A surface that mixes carboxylates and histidines with aromatic and aliphatic side chains makes competing demands: a binder must cover the greasy parts without stranding polar groups away from water. Such was the site on this DUF1841 family protein from Fodinibius, and the binder was a 118-residue nanobody. All structures and effects on binding here were computed estimates, and none was tested by experiment.

Target sequence: MSNVNPNIAIMITSYNPLQPPDPEEWIALDESERIELVLAYHTQSESDIPNVYLHSTIHAVVEYQIAEGEKYPVKETLERLMQEGLDRHEAIHAIGSILIKYLWEVGSETNDAGDFTNDYFEEVSQLTAQKWFDEFG

Starting nanobody: QVKLEESGGGLVQAGGSLRLSCAASGRTSSIGIMGWFRQTPGKERELVAAIITSSGSTHYADSVKGRFTISRDNAKSTVYLQMNSLKPEDTAVYYCAARSLFGPYRYWGPGTQVTVSS

Folding the sequences together gives this model.
Amino acid sequence: MSNVNPNIAIMITSYNPLQPPDPEEWIALDESERIELVLAYHTQSESDIPNVYLHSTIHAVVEYQIAEGEKYPVKETLERLMQEGLDRHEAIHAIGSILIKYLWEVGSETNDAGDFTNDYFEEVSQLTAQKWFDEFG
Amino acid sequence: QVKLEESGGGLVQAGGSLRLSCAASGRTSSIGIMGWFRQTPGKERELVAAIITSSGSTHYADSVKGRFTISRDNAKSTVYLQMNSLKPEDTAVYYCAARSLFGPYRYWGPGTQVTVSS
């Protein structure tokens, strides 16, 4: 089942982190297309982001993991962070702060979303808003 | 680079109030969160309050909720900590700190002493 909805047009033309994209449409995009949608949002809406491409890549990867639902603990963590007071965009950033640590450790061999170690997913499953605000290097 | 400088510390009686200020200068566009930490000798620094610069959303340690308020001015260069109903256990060096949304707190002020006498 390479594409459950081959004739459903991918209708995503813009991205807003406060509103989840349709999971099936998001997954069906190429990684570069997801990154470009996130990049367009941040370039248009949030000026002066350092290394906006890396920022957008991290964001797009987290969104992919959320779209995969119960396959990863990422959607559950997003929902918990929002219950703790973060908006959806802030919750994605909190998860992204963990993701960037593992991308750095693995180097440049990052694959498509979902090829991360159990350590990354374990840390995400234990993340709280308190821990994110306390992030001490 | 970002430079942070605190002011407003001092000696105050229990039950009193102080207002700390933190001025940020330099490449402030990289700052996503600003916060106040405090530290007593022999203990680890602890987060007191934080504010997300884009949304204005705030976060507080349980020990200060209802007594302390973090805020930011219109110029977005200065962050304040209003400390009310001060207790002797609030005595500490208070540090202003700043971070990007994805990284740890990389920028720290030199700290300002707050002493609450009973």

Residues are numbered sequentially along each chain, not by an antibody scheme.

The first mutant combined Ser30Arg in the binder's CDR1 with Phe102Leu in CDR3. Ser30 had only grazed target Pro50, while Phe102 lay against target His55, Ile58, His93, Gly96, Ser97 and Ile100. The mutant showed far poorer predicted binding, with no reliable pose. Leucine may have underfilled that helical pocket, although the arginine could also have been responsible.

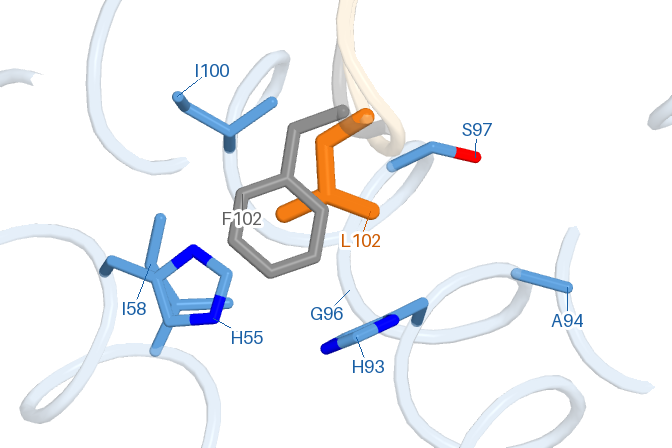
Phe102Leu overlaid on the earlier pose near target His55, Ile58, His93 and Ile100, with the old side chain gray, the new one orange and target residues blue. The close-ups each come from a single predicted structure, whose polar contacts are dashed; some don't hold up in repeat predictions, and the text doesn't count them.

Tyr105Pro replaced a CDR3 residue that hydrogen-bonded to the backbone of target Phe133 and both touched and paired backbones with Glu135. Under this change, interaction was predicted to be strongly disfavoured, and no dependable complex emerged. Proline has neither an aromatic side chain nor a backbone NH, so it probably could not maintain that attachment.

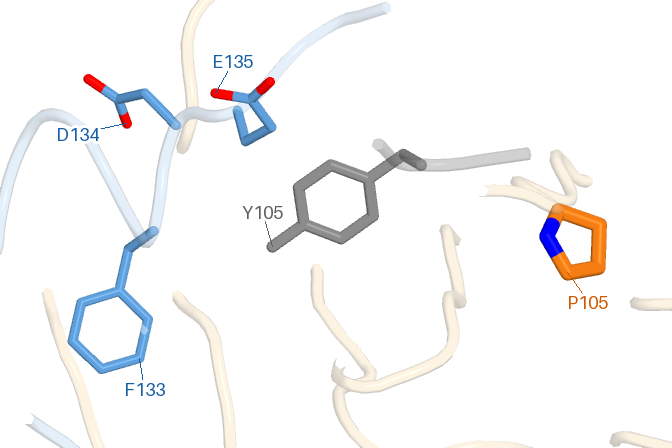
Tyr105Pro overlaid on the earlier pose beside target Phe133, Asp134 and Glu135.

Gly32Asn came with Ile52Ser. Gly32 had no steady contact, and Ile52, in CDR2, rested on target Glu90, Trp132 and Phe133. Assessed against the target, this mutant gave essentially no change in predicted affinity and was not kept. Asn32 stayed unengaged, while Ser52 traded the packing for a hydrogen bond to Glu90, perhaps an even exchange.

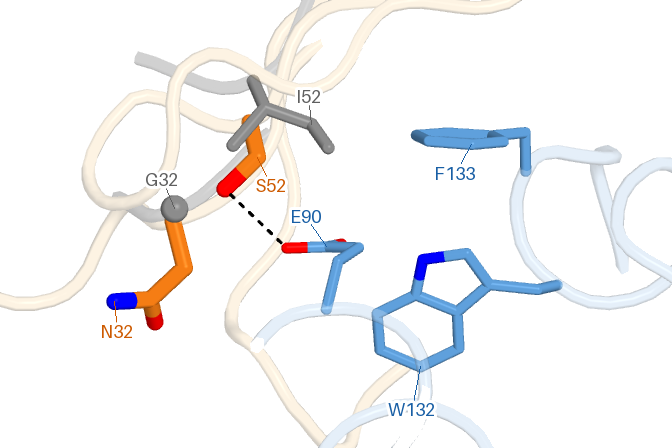
Ile52Ser and Gly32Asn, with target Glu90, Trp132 and Phe133.

Pro104Phe and Tyr105Trp altered adjacent CDR3 residues, the proline touching target Glu135 and Gly137, the tyrosine holding Phe133 and Glu135. Against the best design so far, the mutant lost heavily on predicted affinity and could not be placed with confidence. Added bulk or the loss of proline's rigidity might have distorted the loop.

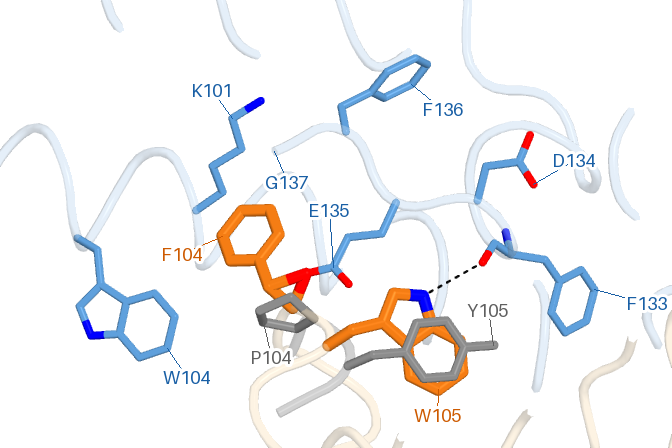
Pro104Phe and Tyr105Trp beside target residues Phe133 through Gly137.

Ala50Ile was paired with Tyr105His, both old residues having contacted target Phe133. With these changes, the binder was expected to bind much worse, and its position was uncertain. Isoleucine may have crowded Phe133, or histidine may have been too short to reach its backbone.

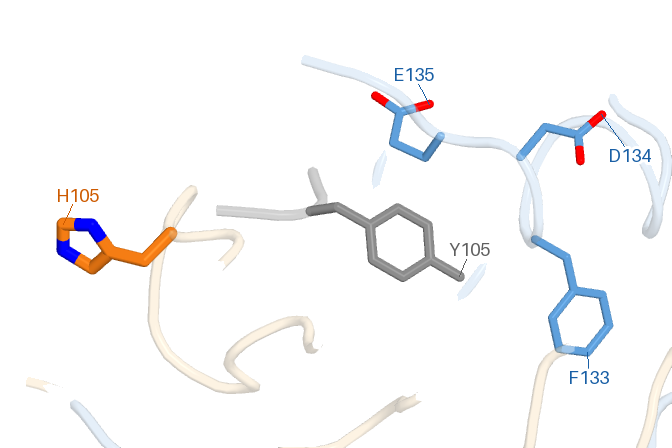
Tyr105His overlaid on the earlier pose near target Phe133, Asp134 and Glu135.

Leu101Tyr changed a CDR3 residue that touched target His93 and Trp132 and hydrogen-bonded to the latter through its own backbone. The result was a predicted improvement, and this became the best design so far. Tyr101 retained the backbone bond and the His93 contact. An aromatic ring may suit the histidine better, though no added contact explained the gain.

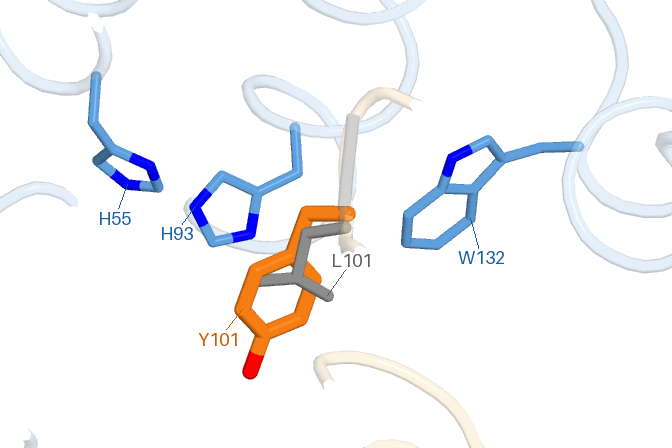
Leu101Tyr among target His55, His93 and Trp132.

Arg27Gly removed a CDR1 side chain with no lasting target contact. The mutant showed about the same predicted binding and was set aside. Glycine made no contact either, suggesting that the arginine contributed little.

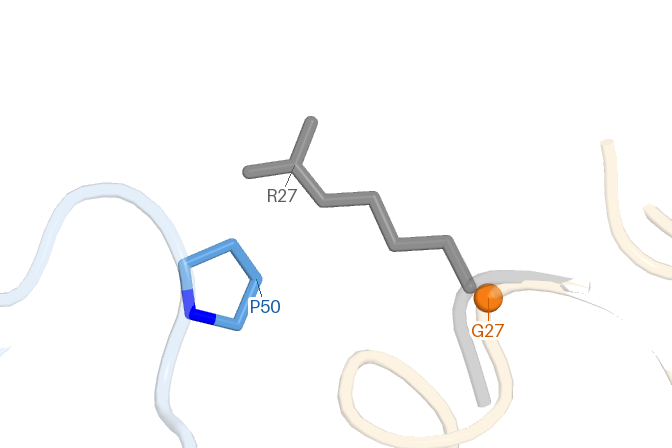
Arg27Gly, with target Pro50.

Arg27Asp and Gly32Asp put acids at CDR1 positions that had not engaged the target. Under these changes, interaction was predicted to be favoured, and both were carried forward. Neither aspartate made a steady contact. Elsewhere, binder His59 regained contact with target Gln130, and binder Tyr105 lost its backbone pairing with Glu135. The contacts did not explain the gain, especially on an already acidic target.

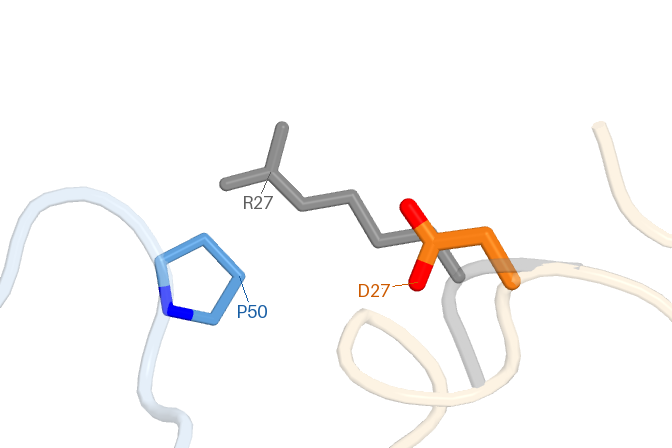
Arg27Asp, with target Pro50.

Arg99Tyr replaced the CDR3 side chain that hydrogen-bonded to the backbone of target Trp132. This mutant registered a large loss in predicted affinity and had no trustworthy pose. A rigid, neutral ring probably could not reproduce arginine's reach or its positive charge near target Glu135.

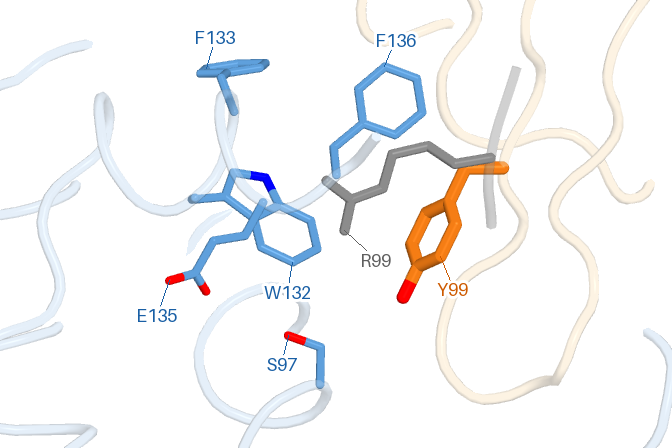
Arg99Tyr near target Trp132, Phe133, Glu135 and Phe136.

Ser54Gly, at a CDR2 position without steady contacts, accompanied Tyr105Trp, where tyrosine still bonded to the backbone of target Phe133 and leaned on Glu135. Against the best design so far, the mutant lost on predicted affinity. Trp105 kept the Phe133 bond and restored backbone pairing with Glu135, while Gly54 touched nothing consistently. Binder Leu47 and His59 lost contact with target Asp134 and Gln130, respectively, possibly offsetting the local gains.

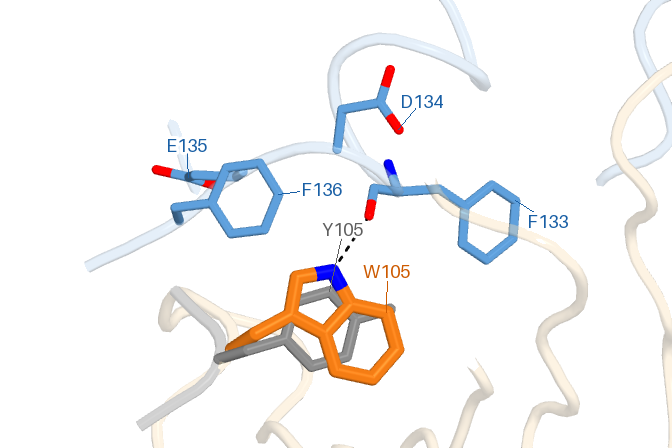
Tyr105Trp beside target Phe133, Asp134, Glu135 and Phe136.

Ser57Asn was then combined with Tyr105Trp. Ser57, in CDR2, had hydrogen-bonded to target Glu90, and Tyr105 had held Phe133 and Glu135. With this pair, the binder was expected to bind worse. Asn57 bonded to target Asp87 as well as Glu90, and Trp105 bonded to the Phe133 and Glu135 backbone. However, binder Ile52 came away from target Trp132 and Phe133, so the new side chains may have fitted poorly alongside it.

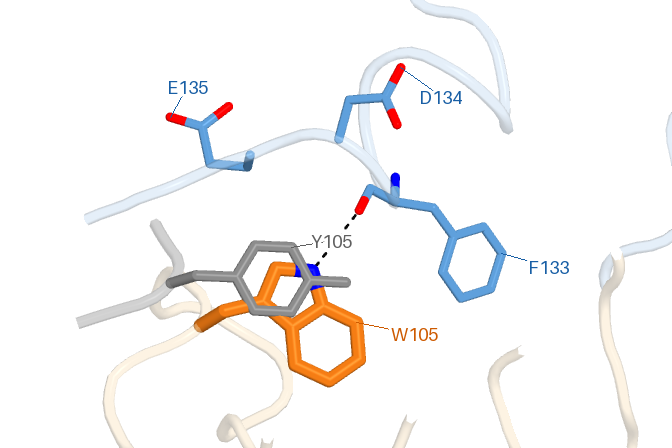
Tyr105Trp with target Phe133, Asp134 and Glu135.

Ile52Thr came with Ser100Gly. Ile52 had lain against target Glu90, Trp132 and Phe133, whereas Ser100, in CDR3, had no steady partner. The pair was a predicted improvement on the best design so far and was adopted. Thr52 preserved the packing and added a hydrogen bond to Glu90, as did nearby binder Ser54. Threonine plausibly suited this half-polar spot by offering both a methyl and a hydroxyl, although Gly100, still without contacts, might have helped the loop settle.

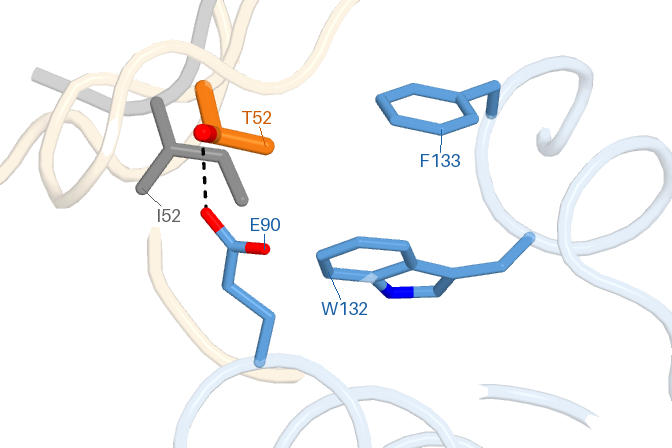
Ile52Thr against target Glu90, Trp132 and Phe133.

Ser57Asn and Tyr105Trp returned on this background, where Ser57 bonded to target Glu90 and Tyr105 engaged Phe133 and Glu135. The mutant showed better predicted binding and became the best design so far. Asn57 held Glu90 and reached the backbone of target Gly85. Trp105 kept the Phe133 bond, lay against Phe133 and Phe136, and paired backbones with Glu135 and Gly137. Binder Asp32 and His59 also gained hydrogen bonds to target His93 and Glu90, respectively. Since the same pair had previously been unfavourable, Thr52, Gly100 or both apparently allowed a different fit.

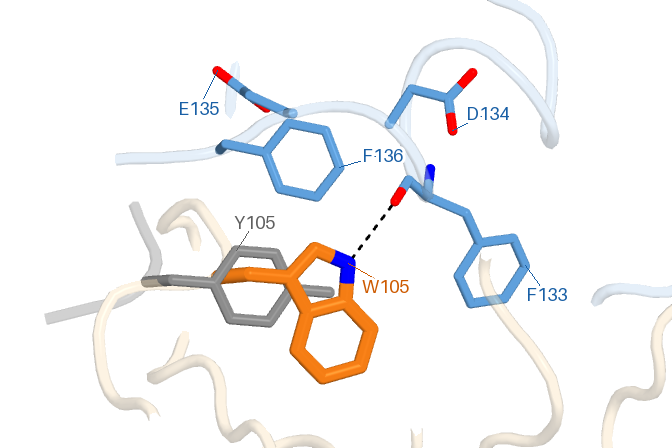
Tyr105Trp alongside target Phe133, Asp134, Glu135 and Phe136.

Asn57Tyr replaced the amide bonded to target Gly85 and Glu90. Under this change, interaction was predicted to be strongly disfavoured. Tyr57 bonded to the backbone of target Glu84 and touched Gly85, Leu86 and Phe133, but abandoned Glu90. Binder Asp32 lost target His93, and binder Asp27 approached the like charge of target Asp48. The large ring probably shifted the binder at the expense of its polar contacts.

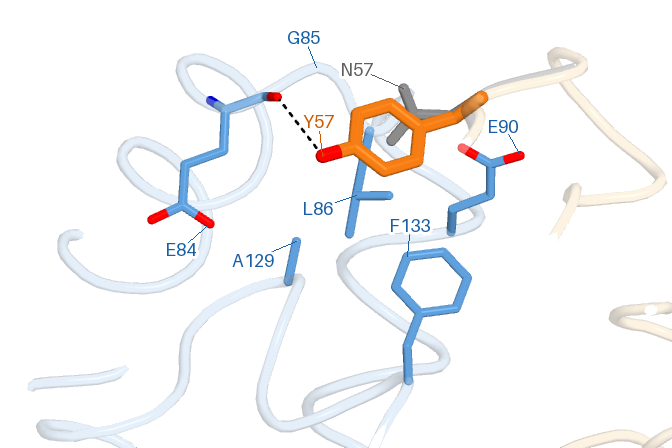
Asn57Tyr near target Glu84, Gly85, Leu86, Glu90 and Phe133, with the old binder overlaid on the new pose.

Phe102Trp enlarged the ring seated among target His55, Ile58, His93, Gly96, Ser97 and Ile100. Assessed against the target, it brought a loss in predicted affinity. Tryptophan touched the same residues, so the contacts gave no explanation, but the pocket may have matched the shape of a phenyl ring more closely.

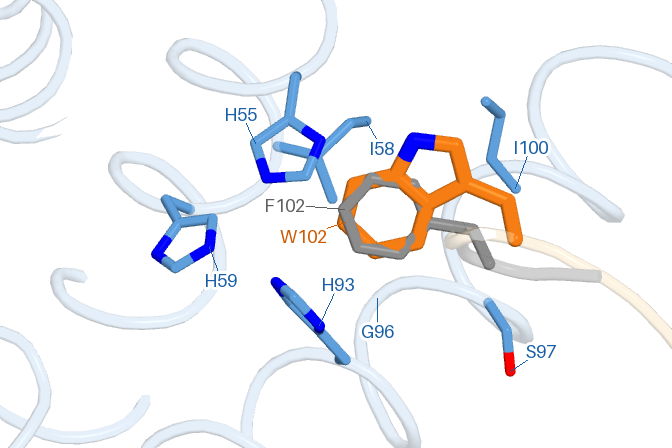
Phe102Trp among target His55, Ile58, His59, His93, Gly96, Ser97 and Ile100.

His59Leu was paired with Arg99His. Binder His59 had touched target Leu86 and Phe133 and bonded to Glu90, while Arg99 held Trp132 and formed a salt bridge with Glu135. Against the best design so far, the mutant lost badly on predicted affinity, with no credible pose. Leucine cannot donate a side-chain hydrogen bond, and histidine is shorter than arginine and mostly neutral, so either change could have been responsible.

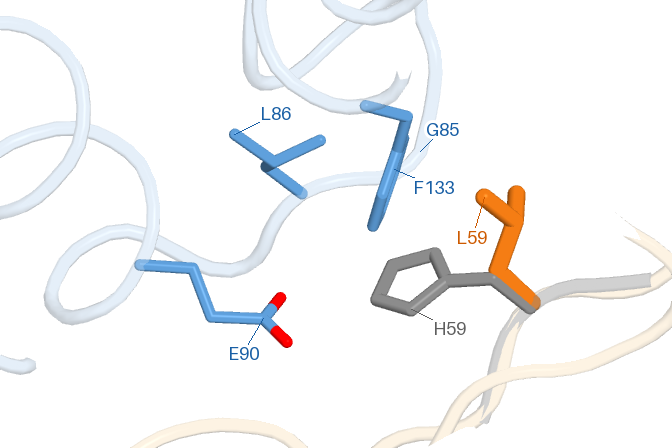
His59Leu overlaid on the earlier pose near target Gly85, Leu86, Glu90 and Phe133.

Ser54His accompanied Phe102Leu. Ser54 had merely brushed target Glu46 and His89, and Phe102 filled the helical pocket. With these changes, the binder was expected to bind much worse. His54 made only glancing contacts, and Leu102 no longer reached target Ser97 or Ile100. Binder Asp32 and Ser55 also lost their bonds to target His93 and Asp87, respectively. An underfilled pocket was a plausible cause, though leucine was never tried alone.

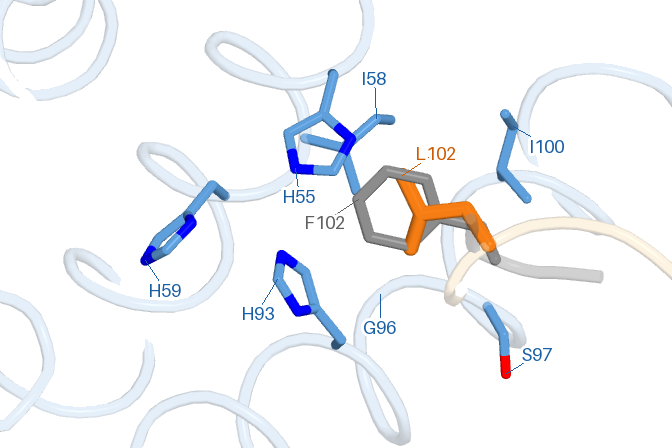
Phe102Leu among target His55, Ile58, His59, His93, Gly96, Ser97 and Ile100.

The best design overall carried Arg27Asp, Gly32Asp, Ile52Thr, Ser57Asn, Ser100Gly, Leu101Tyr and Tyr105Trp. It was predicted to bind far better than the starting nanobody, through a confidently modelled interface.

Final sequence: QVKLEESGGGLVQAGGSLRLSCAASGDTSSIDIMGWFRQTPGKERELVAAITTSSGNTHYADSVKGRFTISRDNAKSTVYLQMNSLKPEDTAVYYCAARGYFGPWRYWGPGTQVTVSS

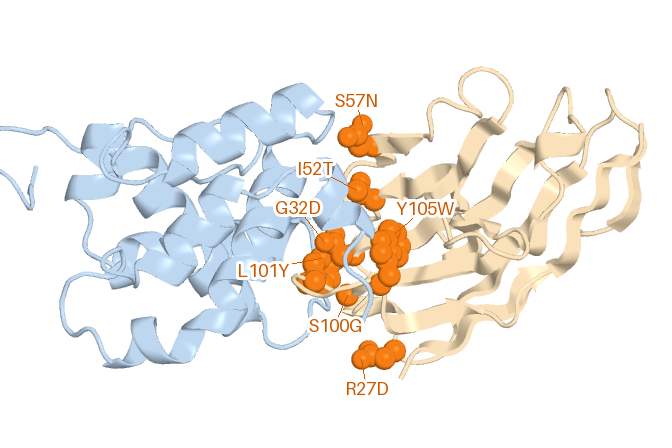
The whole final complex, with the target pale blue, the binder pale orange and side chains that differ from the start as orange spheres.

The predictions favoured a binder that held three parts of this target together. In the helical pocket, they preferred phenylalanine at binder position 102, with Tyr101 beside it against target His55 and His93. Along target Trp132 through Gly137, they favoured the long, positive Arg99 and a large aromatic hydrogen-bond donor at binder position 105, in designs that retained Pro104 and framework contacts with target Phe133 and Phe136. Tryptophan at 105 was preferred only together with Asn57, once Thr52 and Gly100 were present. Around target Glu90, they favoured modestly sized polar side chains, namely binder Thr52, Asn57 and His59. The two CDR1 aspartates were beneficial as a pair, with Asp32 eventually reaching target His93.

The clearest things to avoid, by these predictions, were proline at binder position 105, tyrosine at 57 or 99, and tryptophan at 102, with leucine there also suspect. Extra contacts alone were a poor guide, and a pair of changes disfavoured on one background could be favoured on another.